# Editing a nanobody against a DUF465 domain-containing protein

The target is a DUF465 domain-containing protein from Pseudomonadota: MTEEEMRKRLEALRLEHRDLDVAIDALSANGVADQLQVARLKKRKLLLRDQISMLEDYLIPDIIA

The starting binder is this nanobody, numbered sequentially along its chain: EVQLVESGGGLVQPGGSLRLSCAASGRIFSIGAMAWYRQAPGKGRELVAGINIDSDTLYADSVKGRFTISRDNAKNTLYLQMNSLRPEDTAVYYCAAALTTSLRRIRVSEKYVAYWGQGTLVTVSS

Every structure and binding effect described here is inferred by computation, and none has been measured.

## The CDR1 and CDR2 loops, with partners in CDR3

We begin with F29S in CDR1, plus T101S and A114S in CDR3. The binder's F29 lies against target E11, R14, L15 and R18, its T101 hydrogen-bonds to target E56, and its A114 has no consistent contact. Would this mutant be a step backward?

Yes, predicted binding worsens, and the start remains our working design. No reliable bound arrangement emerges, and with the edits made together we cannot blame any one of them.

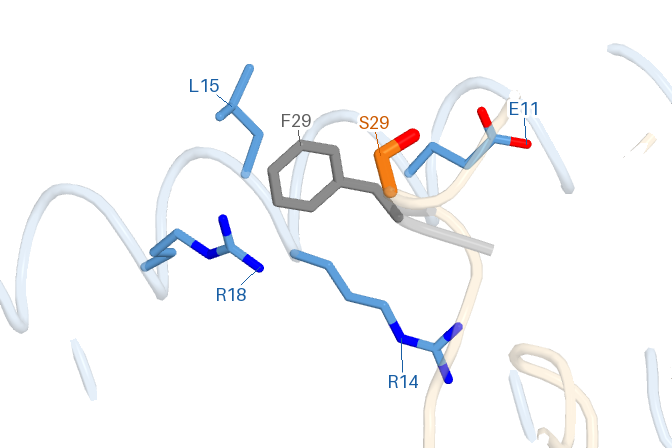
F29S is overlaid on the earlier design's pose, with the old side chain gray, the new one orange and target E11, R14, L15 and R18 blue. In every panel, a dashed line is a polar contact in that particular model; the text follows the consensus of the predictions, so the two can differ.

F29W alone puts a larger ring where phenylalanine meets that same stretch of target helix. Is this mutant predicted to bind more strongly?

No, it appears to bind more weakly. Its placement on the target is uncertain, perhaps because tryptophan is too bulky for this spot.

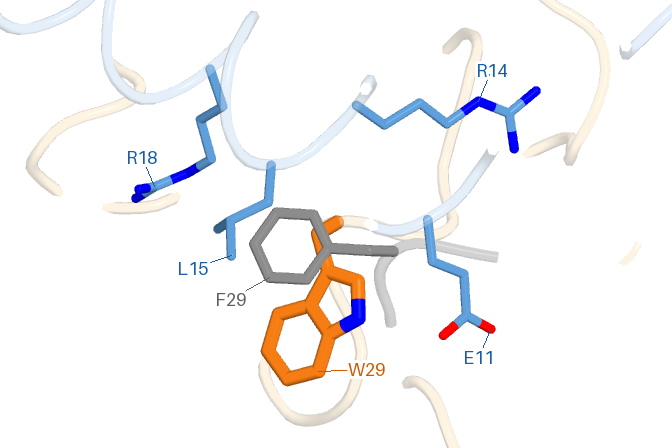
F29W is shown beside target E11, R14, L15 and R18.

N52D adds a negative charge in CDR2, where the asparagine makes no lasting contact with the target. Should we expect it to leave binding intact, or change it?

Change it, for the better, according to the prediction, so N52D enters the working design. The aspartate only grazes target R49, but the binder's I53 moves from target R14 to R49, its T100 gains a hydrogen bond to target E56, and its R105 gains a salt bridge to target D57. An acid near an arginine may help the loops settle without forming a close pair itself.

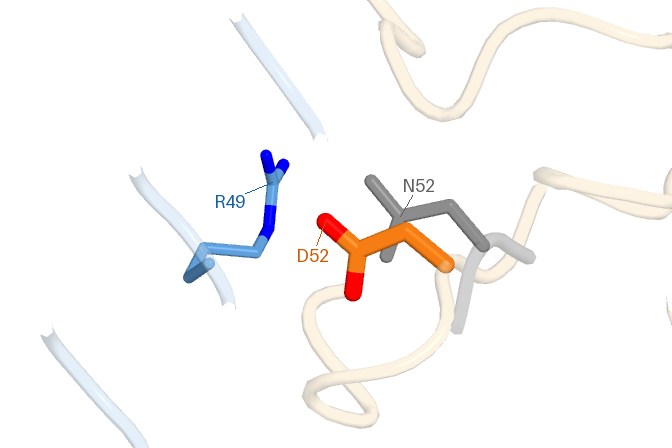
N52D is shown with target R49.

Now combine F29I, S102A and Y112R. The binder's F29 covers the target helix from E11 to R18, and its S102 brushes target E56. Its Y112, in CDR3, rests on target I60, D62 and I63 and hydrogen-bonds to the I63 backbone. Gain, loss, or wash?

A large predicted loss, with no dependable model of the complex. Trading an aromatic ring for a charge beside isoleucines is a plausible cause, though this mutant does not isolate it.

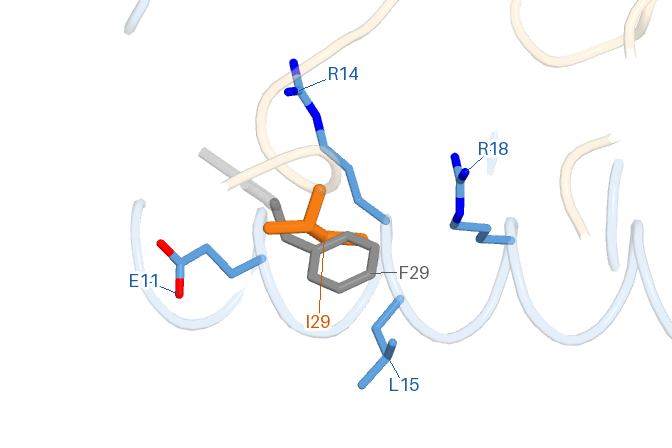
F29I is shown against target E11, R14, L15 and R18.

I31F enlarges a CDR1 residue that only skims target R14. If we can afford to make only mutants that improve binding, does this one qualify?

It doesn't; predicted binding falls steeply, and the binder finds no clear placement. So light an original contact does not explain the drop, although the ring might disturb the shape of the loop.

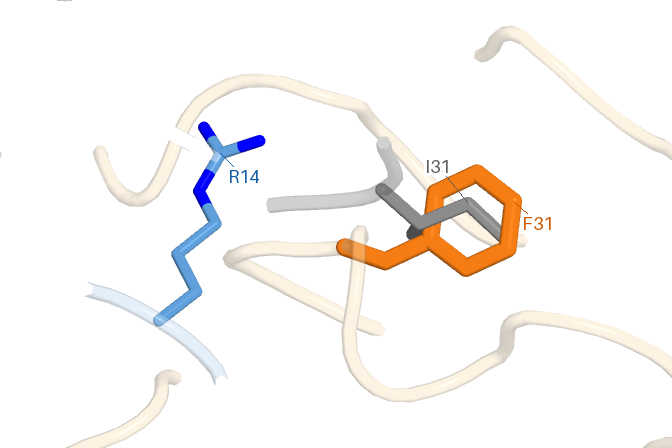
I31F appears next to target R14.

Next door, the binder's G32 also makes only glancing contact with target R14. Would G32P set the design back?

Yes, computed binding worsens greatly, and the bound geometry becomes uncertain. Proline restricts the backbone and removes its amide hydrogen, so this loop may depend on the flexibility or small size of glycine.

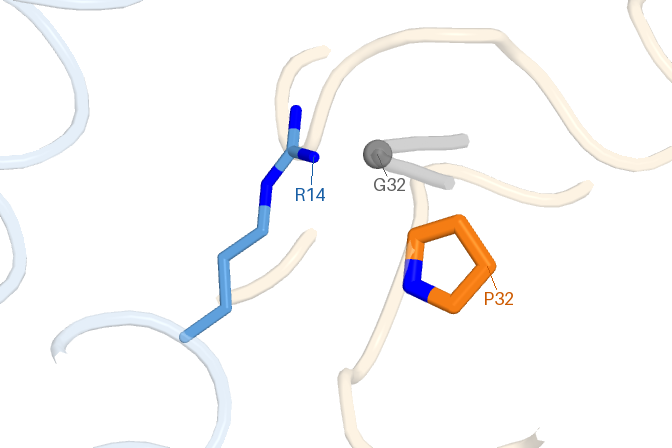
G32P is drawn with target R14.

Take I28T, G32R and T101V together. The binder's I28 and G32 lightly touch target R18 and R14, respectively, while its T101 leans on target R49 and hydrogen-bonds to E56. Do the predictions show stronger binding?

No, it appears far weaker, with no trustworthy pose. Valine resembles threonine in shape but lacks its hydroxyl, and arginine brings bulk and positive charge near target R14. Either could matter, as could I28T. The working design still carries only N52D.

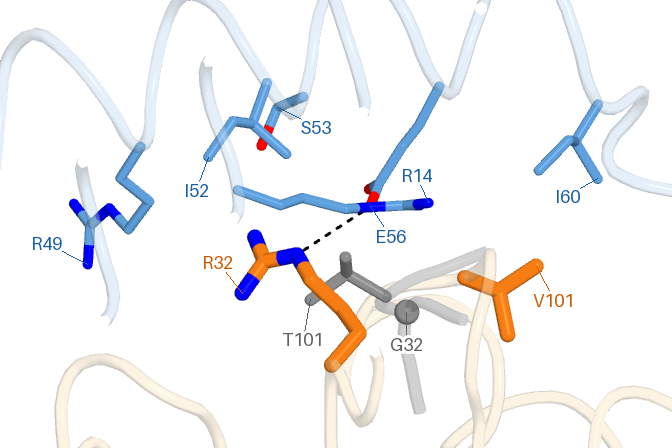
T101V and G32R are shown among target residues including R14, R49 and E56.

Consider F29S, D54E and L99N, one edit in each CDR. The binder's F29 lies across target E11, R14, L15 and R18. Its D54 hydrogen-bonds to target H17 and forms a salt bridge with R49, and its L99 makes a backbone hydrogen bond to target R14. Should binding stay as it is, or change?

It is predicted to change for the better, and all three edits join the working design. The binder's S29 keeps only faint contacts, and N99 retains the backbone bond. Its longer E54 reaches target K45 for a salt bridge while still meeting H17 and R49. Elsewhere, binder I28 settles against target R18, and new hydrogen bonds join framework N73 to target D21 and binder R105 to the backbone of target I60.

Glutamate's reach may help, but the credit belongs to the group. F29S also appeared in our first mutant, so the same edit can be part of both a loss and a gain.

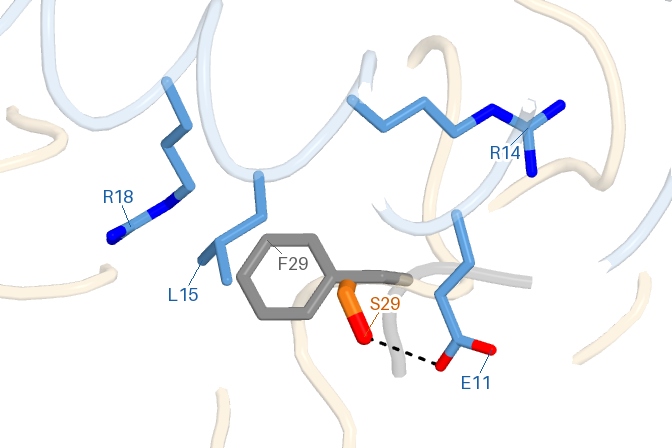
F29S is shown facing target E11, R14, L15 and R18.

## CDR1 beside target E11 and R18

R27W replaces a binder arginine that forms a salt bridge with target E11. A quick check: gain, loss, or wash?

A loss, by the prediction. Tryptophan hardly reaches the glutamate and cannot pair with its charge, which suggests that charge is worth more here than a broad ring.

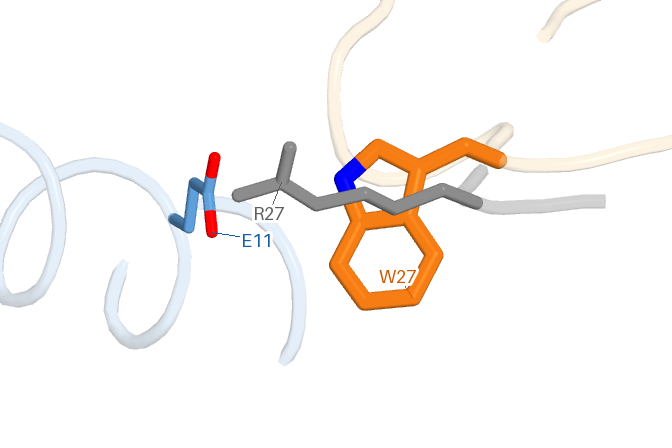
R27W is pictured with target E11.

I28E puts an acid where the binder's isoleucine rests against target R18. With a budget only for improvements, does it make the cut?

It doesn't; expected binding goes down. The glutamate still lies against target R18 but forms no salt bridge, and binder S29 gains contact with target L15. Isoleucine may better suit the nonpolar stem of the arginine. Opposite charges do not necessarily pair just because they are close.

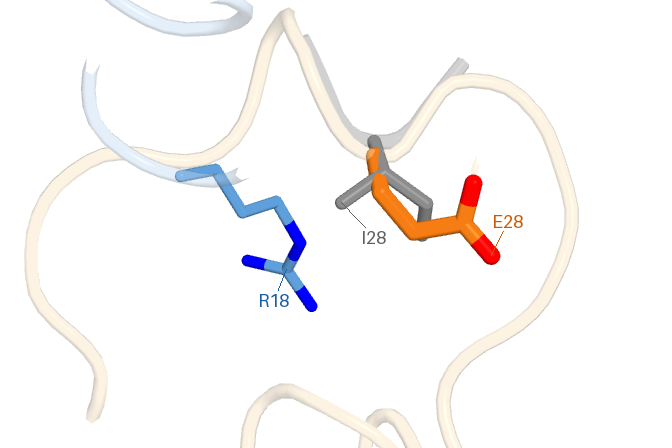
I28E is pictured with target R18.

## CDR3 along the target's C-terminal region

Here are I28D, T101N and R105A together. The binder's I28 contacts target R18, and its T101 hydrogen-bonds to target E56. Its R105 forms salt bridges with target D57 and D62, and both touches I60 and bonds to its backbone. Would this be a step backward?

Yes, a long one in predicted binding, and no convincing pose remains. Alanine cannot replace the polar bonds of arginine, but the other edits may contribute too.

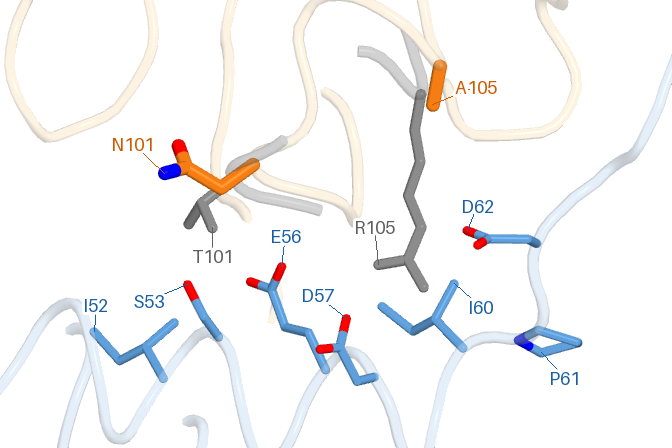
T101N and R105A are overlaid on the earlier design's pose, near target E56, D57, I60 and D62.

R105V changes only that arginine, with its links to target D57, I60 and D62. Is this mutant predicted to hold the target more tightly?

No, it appears to bind much more weakly, and again cannot be placed reliably. This time position 105 is isolated. The likely reason is that a short, nonpolar valine offers nothing to the target's acids or backbone.

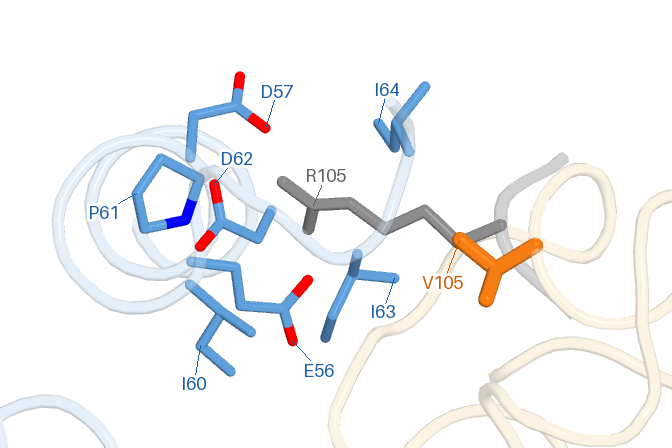
R105V is shown beside target residues including D57, I60 and D62.

S30T, E54D and T101N are modest edits spread over the CDRs. The binder's S30 makes a backbone hydrogen bond to target R14, its E54 engages target H17, K45 and R49, and its T101 bonds to target E56. Should we expect binding to come through intact?

No, the prediction is a change for the worse. The binder's T30 keeps its backbone bond and adds contact with target E11. Its D54 pairs with target R49 in place of K45, and its N101 retains only the backbone bond to target E56. The shorter acid or the missing threonine hydroxyl could be responsible, but we cannot separate the edits.

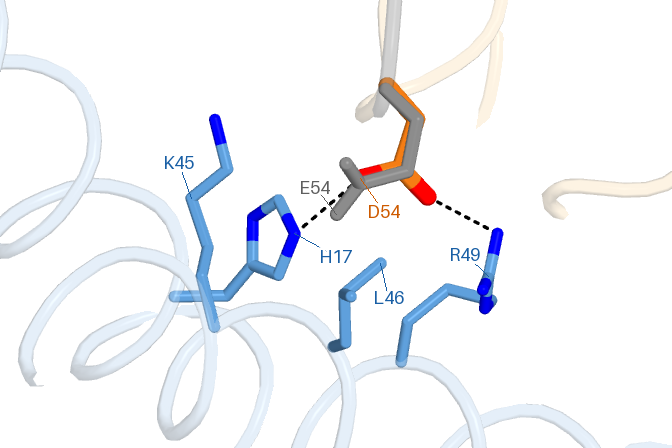
E54D is shown amid target H17, K45, L46 and R49.

Y112M removes the binder ring that sits on target I60 and I63 and hydrogen-bonds to the I63 backbone. What is your call: gain, loss, or wash?

A heavy computed loss. Methionine scarcely meets target I60, and the binder's neighboring K111 loses contact with target I63. Hydrophobicity alone seems insufficient, and tyrosine's flat ring and hydroxyl probably suit this loop better.

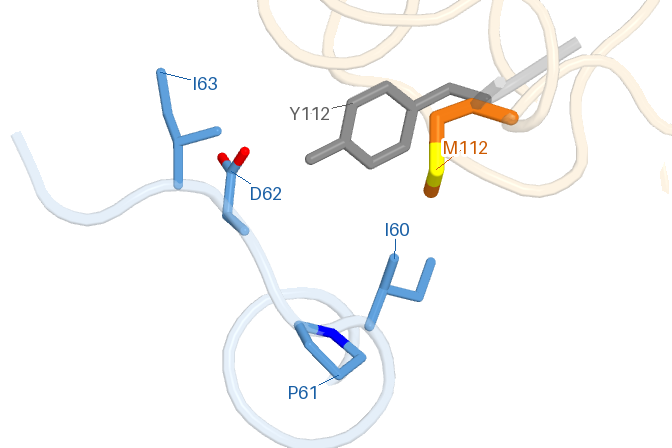
Y112M appears alongside target I60, P61, D62 and I63.

V108F enlarges a CDR3 residue that just brushes target I63 and A65. If only stronger binders are worth paying for, does it qualify?

It qualifies; predicted binding goes up, and V108F joins the working design. The phenylalanine lies against target I64 and A65, at the end of the chain. It probably covers nonpolar surface that valine is too short to use fully.

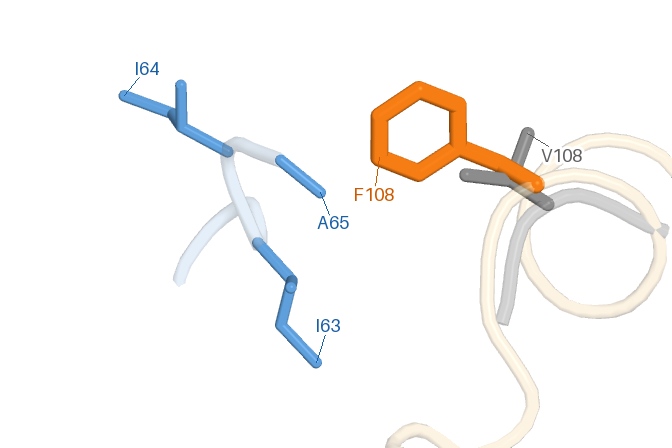
V108F appears alongside target I63, I64 and A65.

## The target helix from K45 to E56

The binder's E54 hydrogen-bonds to target H17, forms a salt bridge with K45 and rests against L46 and R49. Would E54W be a step backward for this binder?

Yes, modelled binding worsens sharply. Tryptophan contacts target H17, R49 and I52, but the glutamate's polar bonds disappear. Binder I53 also leaves target H17 and R49, and binder N73 loses its hydrogen bond to target R18. New contacts, including a salt bridge from binder D56 to target R49, apparently do not compensate. This basic patch seems to prefer an acid.

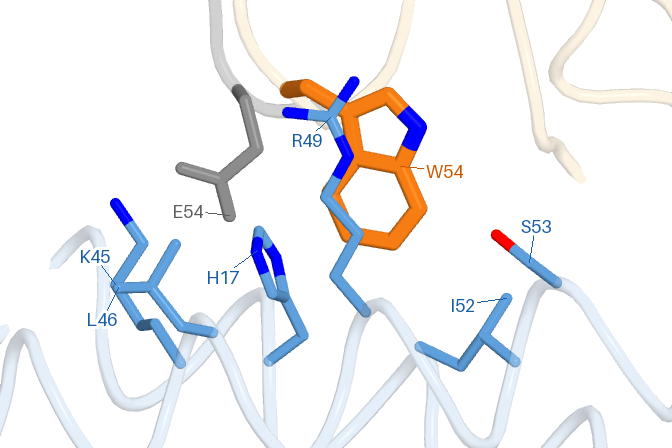
E54W is drawn among target residues including H17, K45, R49 and I52.

Now I31Y and I53Y accompany E54W. In the working design, I31 grazes target R14, I53 lies against target H17 and R49, and E54 bonds to target H17 and K45. Is this mutant predicted to bind more strongly?

No, it appears far weaker. The binder's Y31 meets target R14, its Y53 hydrogen-bonds to target H17, and its W54 contacts target H17, R49 and I52. Yet the whole pose shifts, and despite some gains elsewhere, CDR1 loses its packing against target R18 and hydrogen bonds to E11 and R14. Together, the rings may fit only by displacing the binder.

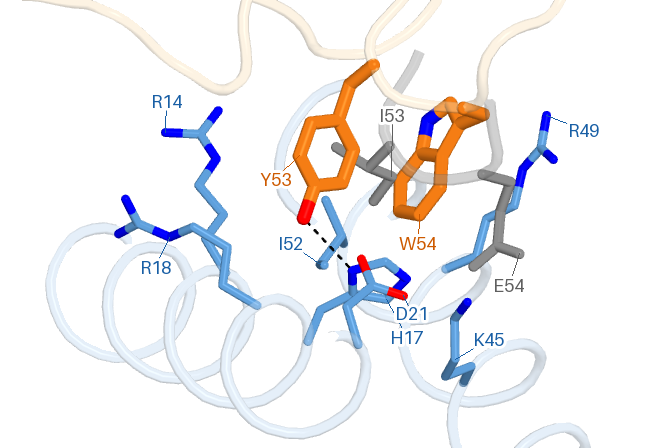
E54W and I53Y are drawn with target residues including H17, K45, R49 and I52.

T100I removes the hydroxyl from a CDR3 threonine that hydrogen-bonds to target E56. Should we expect binding to hold steady, or change?

Change, for the worse, in the prediction. Isoleucine gives up that bond and leans on target I60. Binder R105 gains a salt bridge to target D57, while binder N73 loses its hydrogen bond to target R18. The added contacts seem not to repay the lost bonds.

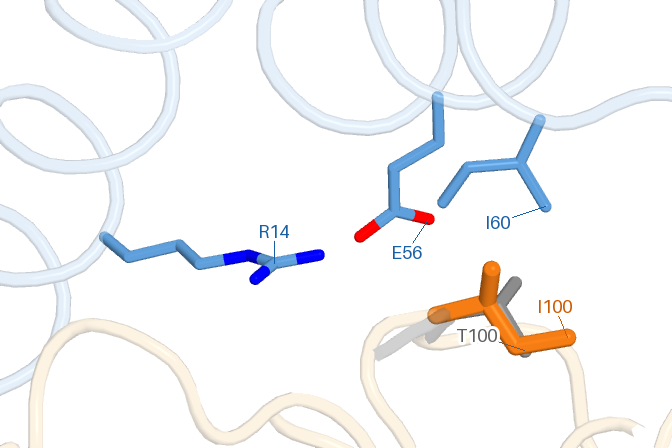
T100I is shown with target R14, E56 and I60.

## The whole interface

The best design overall carries F29S, N52D, D54E, L99N and V108F. It is predicted to bind far better than the start, and its interface is modelled with confidence.

Its sequence is: EVQLVESGGGLVQPGGSLRLSCAASGRISSIGAMAWYRQAPGKGRELVAGIDIESDTLYADSVKGRFTISRDNAKNTLYLQMNSLRPEDTAVYYCAAANTTSLRRIRFSEKYVAYWGQGTLVTVSS

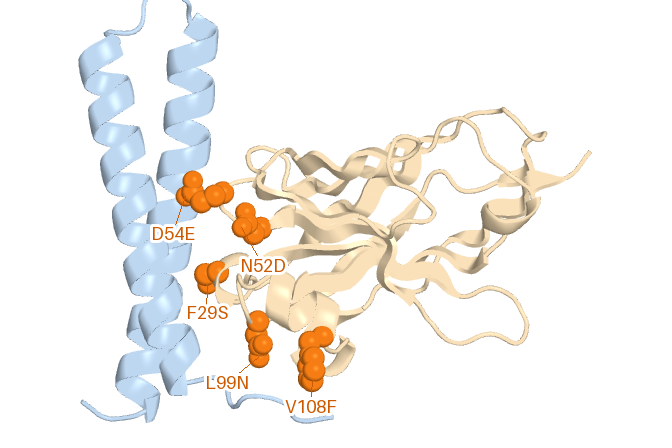
The final complex is shown with the target pale blue, the binder pale orange and the side chains that differ from the start as orange spheres.

So what does this target want from a binder? Along its C-terminal loop, the predictions favor a CDR3 with arginine at 105 for target D62 and the I60 backbone, phenylalanine at 108 for target I64 and A65, and tyrosine at 112 for target I60 and I63. They also favor threonines at binder positions 100 and 101 to hydrogen-bond with target E56, although 101 is only ever edited alongside other positions.

Near target K45 and R49, they favor acids in CDR2: aspartate at 52 and, less certainly, glutamate over aspartate at 54. In CDR1, they favor arginine at 27 for target E11, isoleucine at 28 for target R18, and the original I31 and G32. Binder position 29 can be as small as serine in the final combination.

The predictions discourage tryptophan at binder positions 27, 29 and 54, aromatic rings at 31, proline at 32, and trading established polar bonds for nonpolar contact. The one place where a new ring is expected to help is position 108, facing the target's nonpolar tail.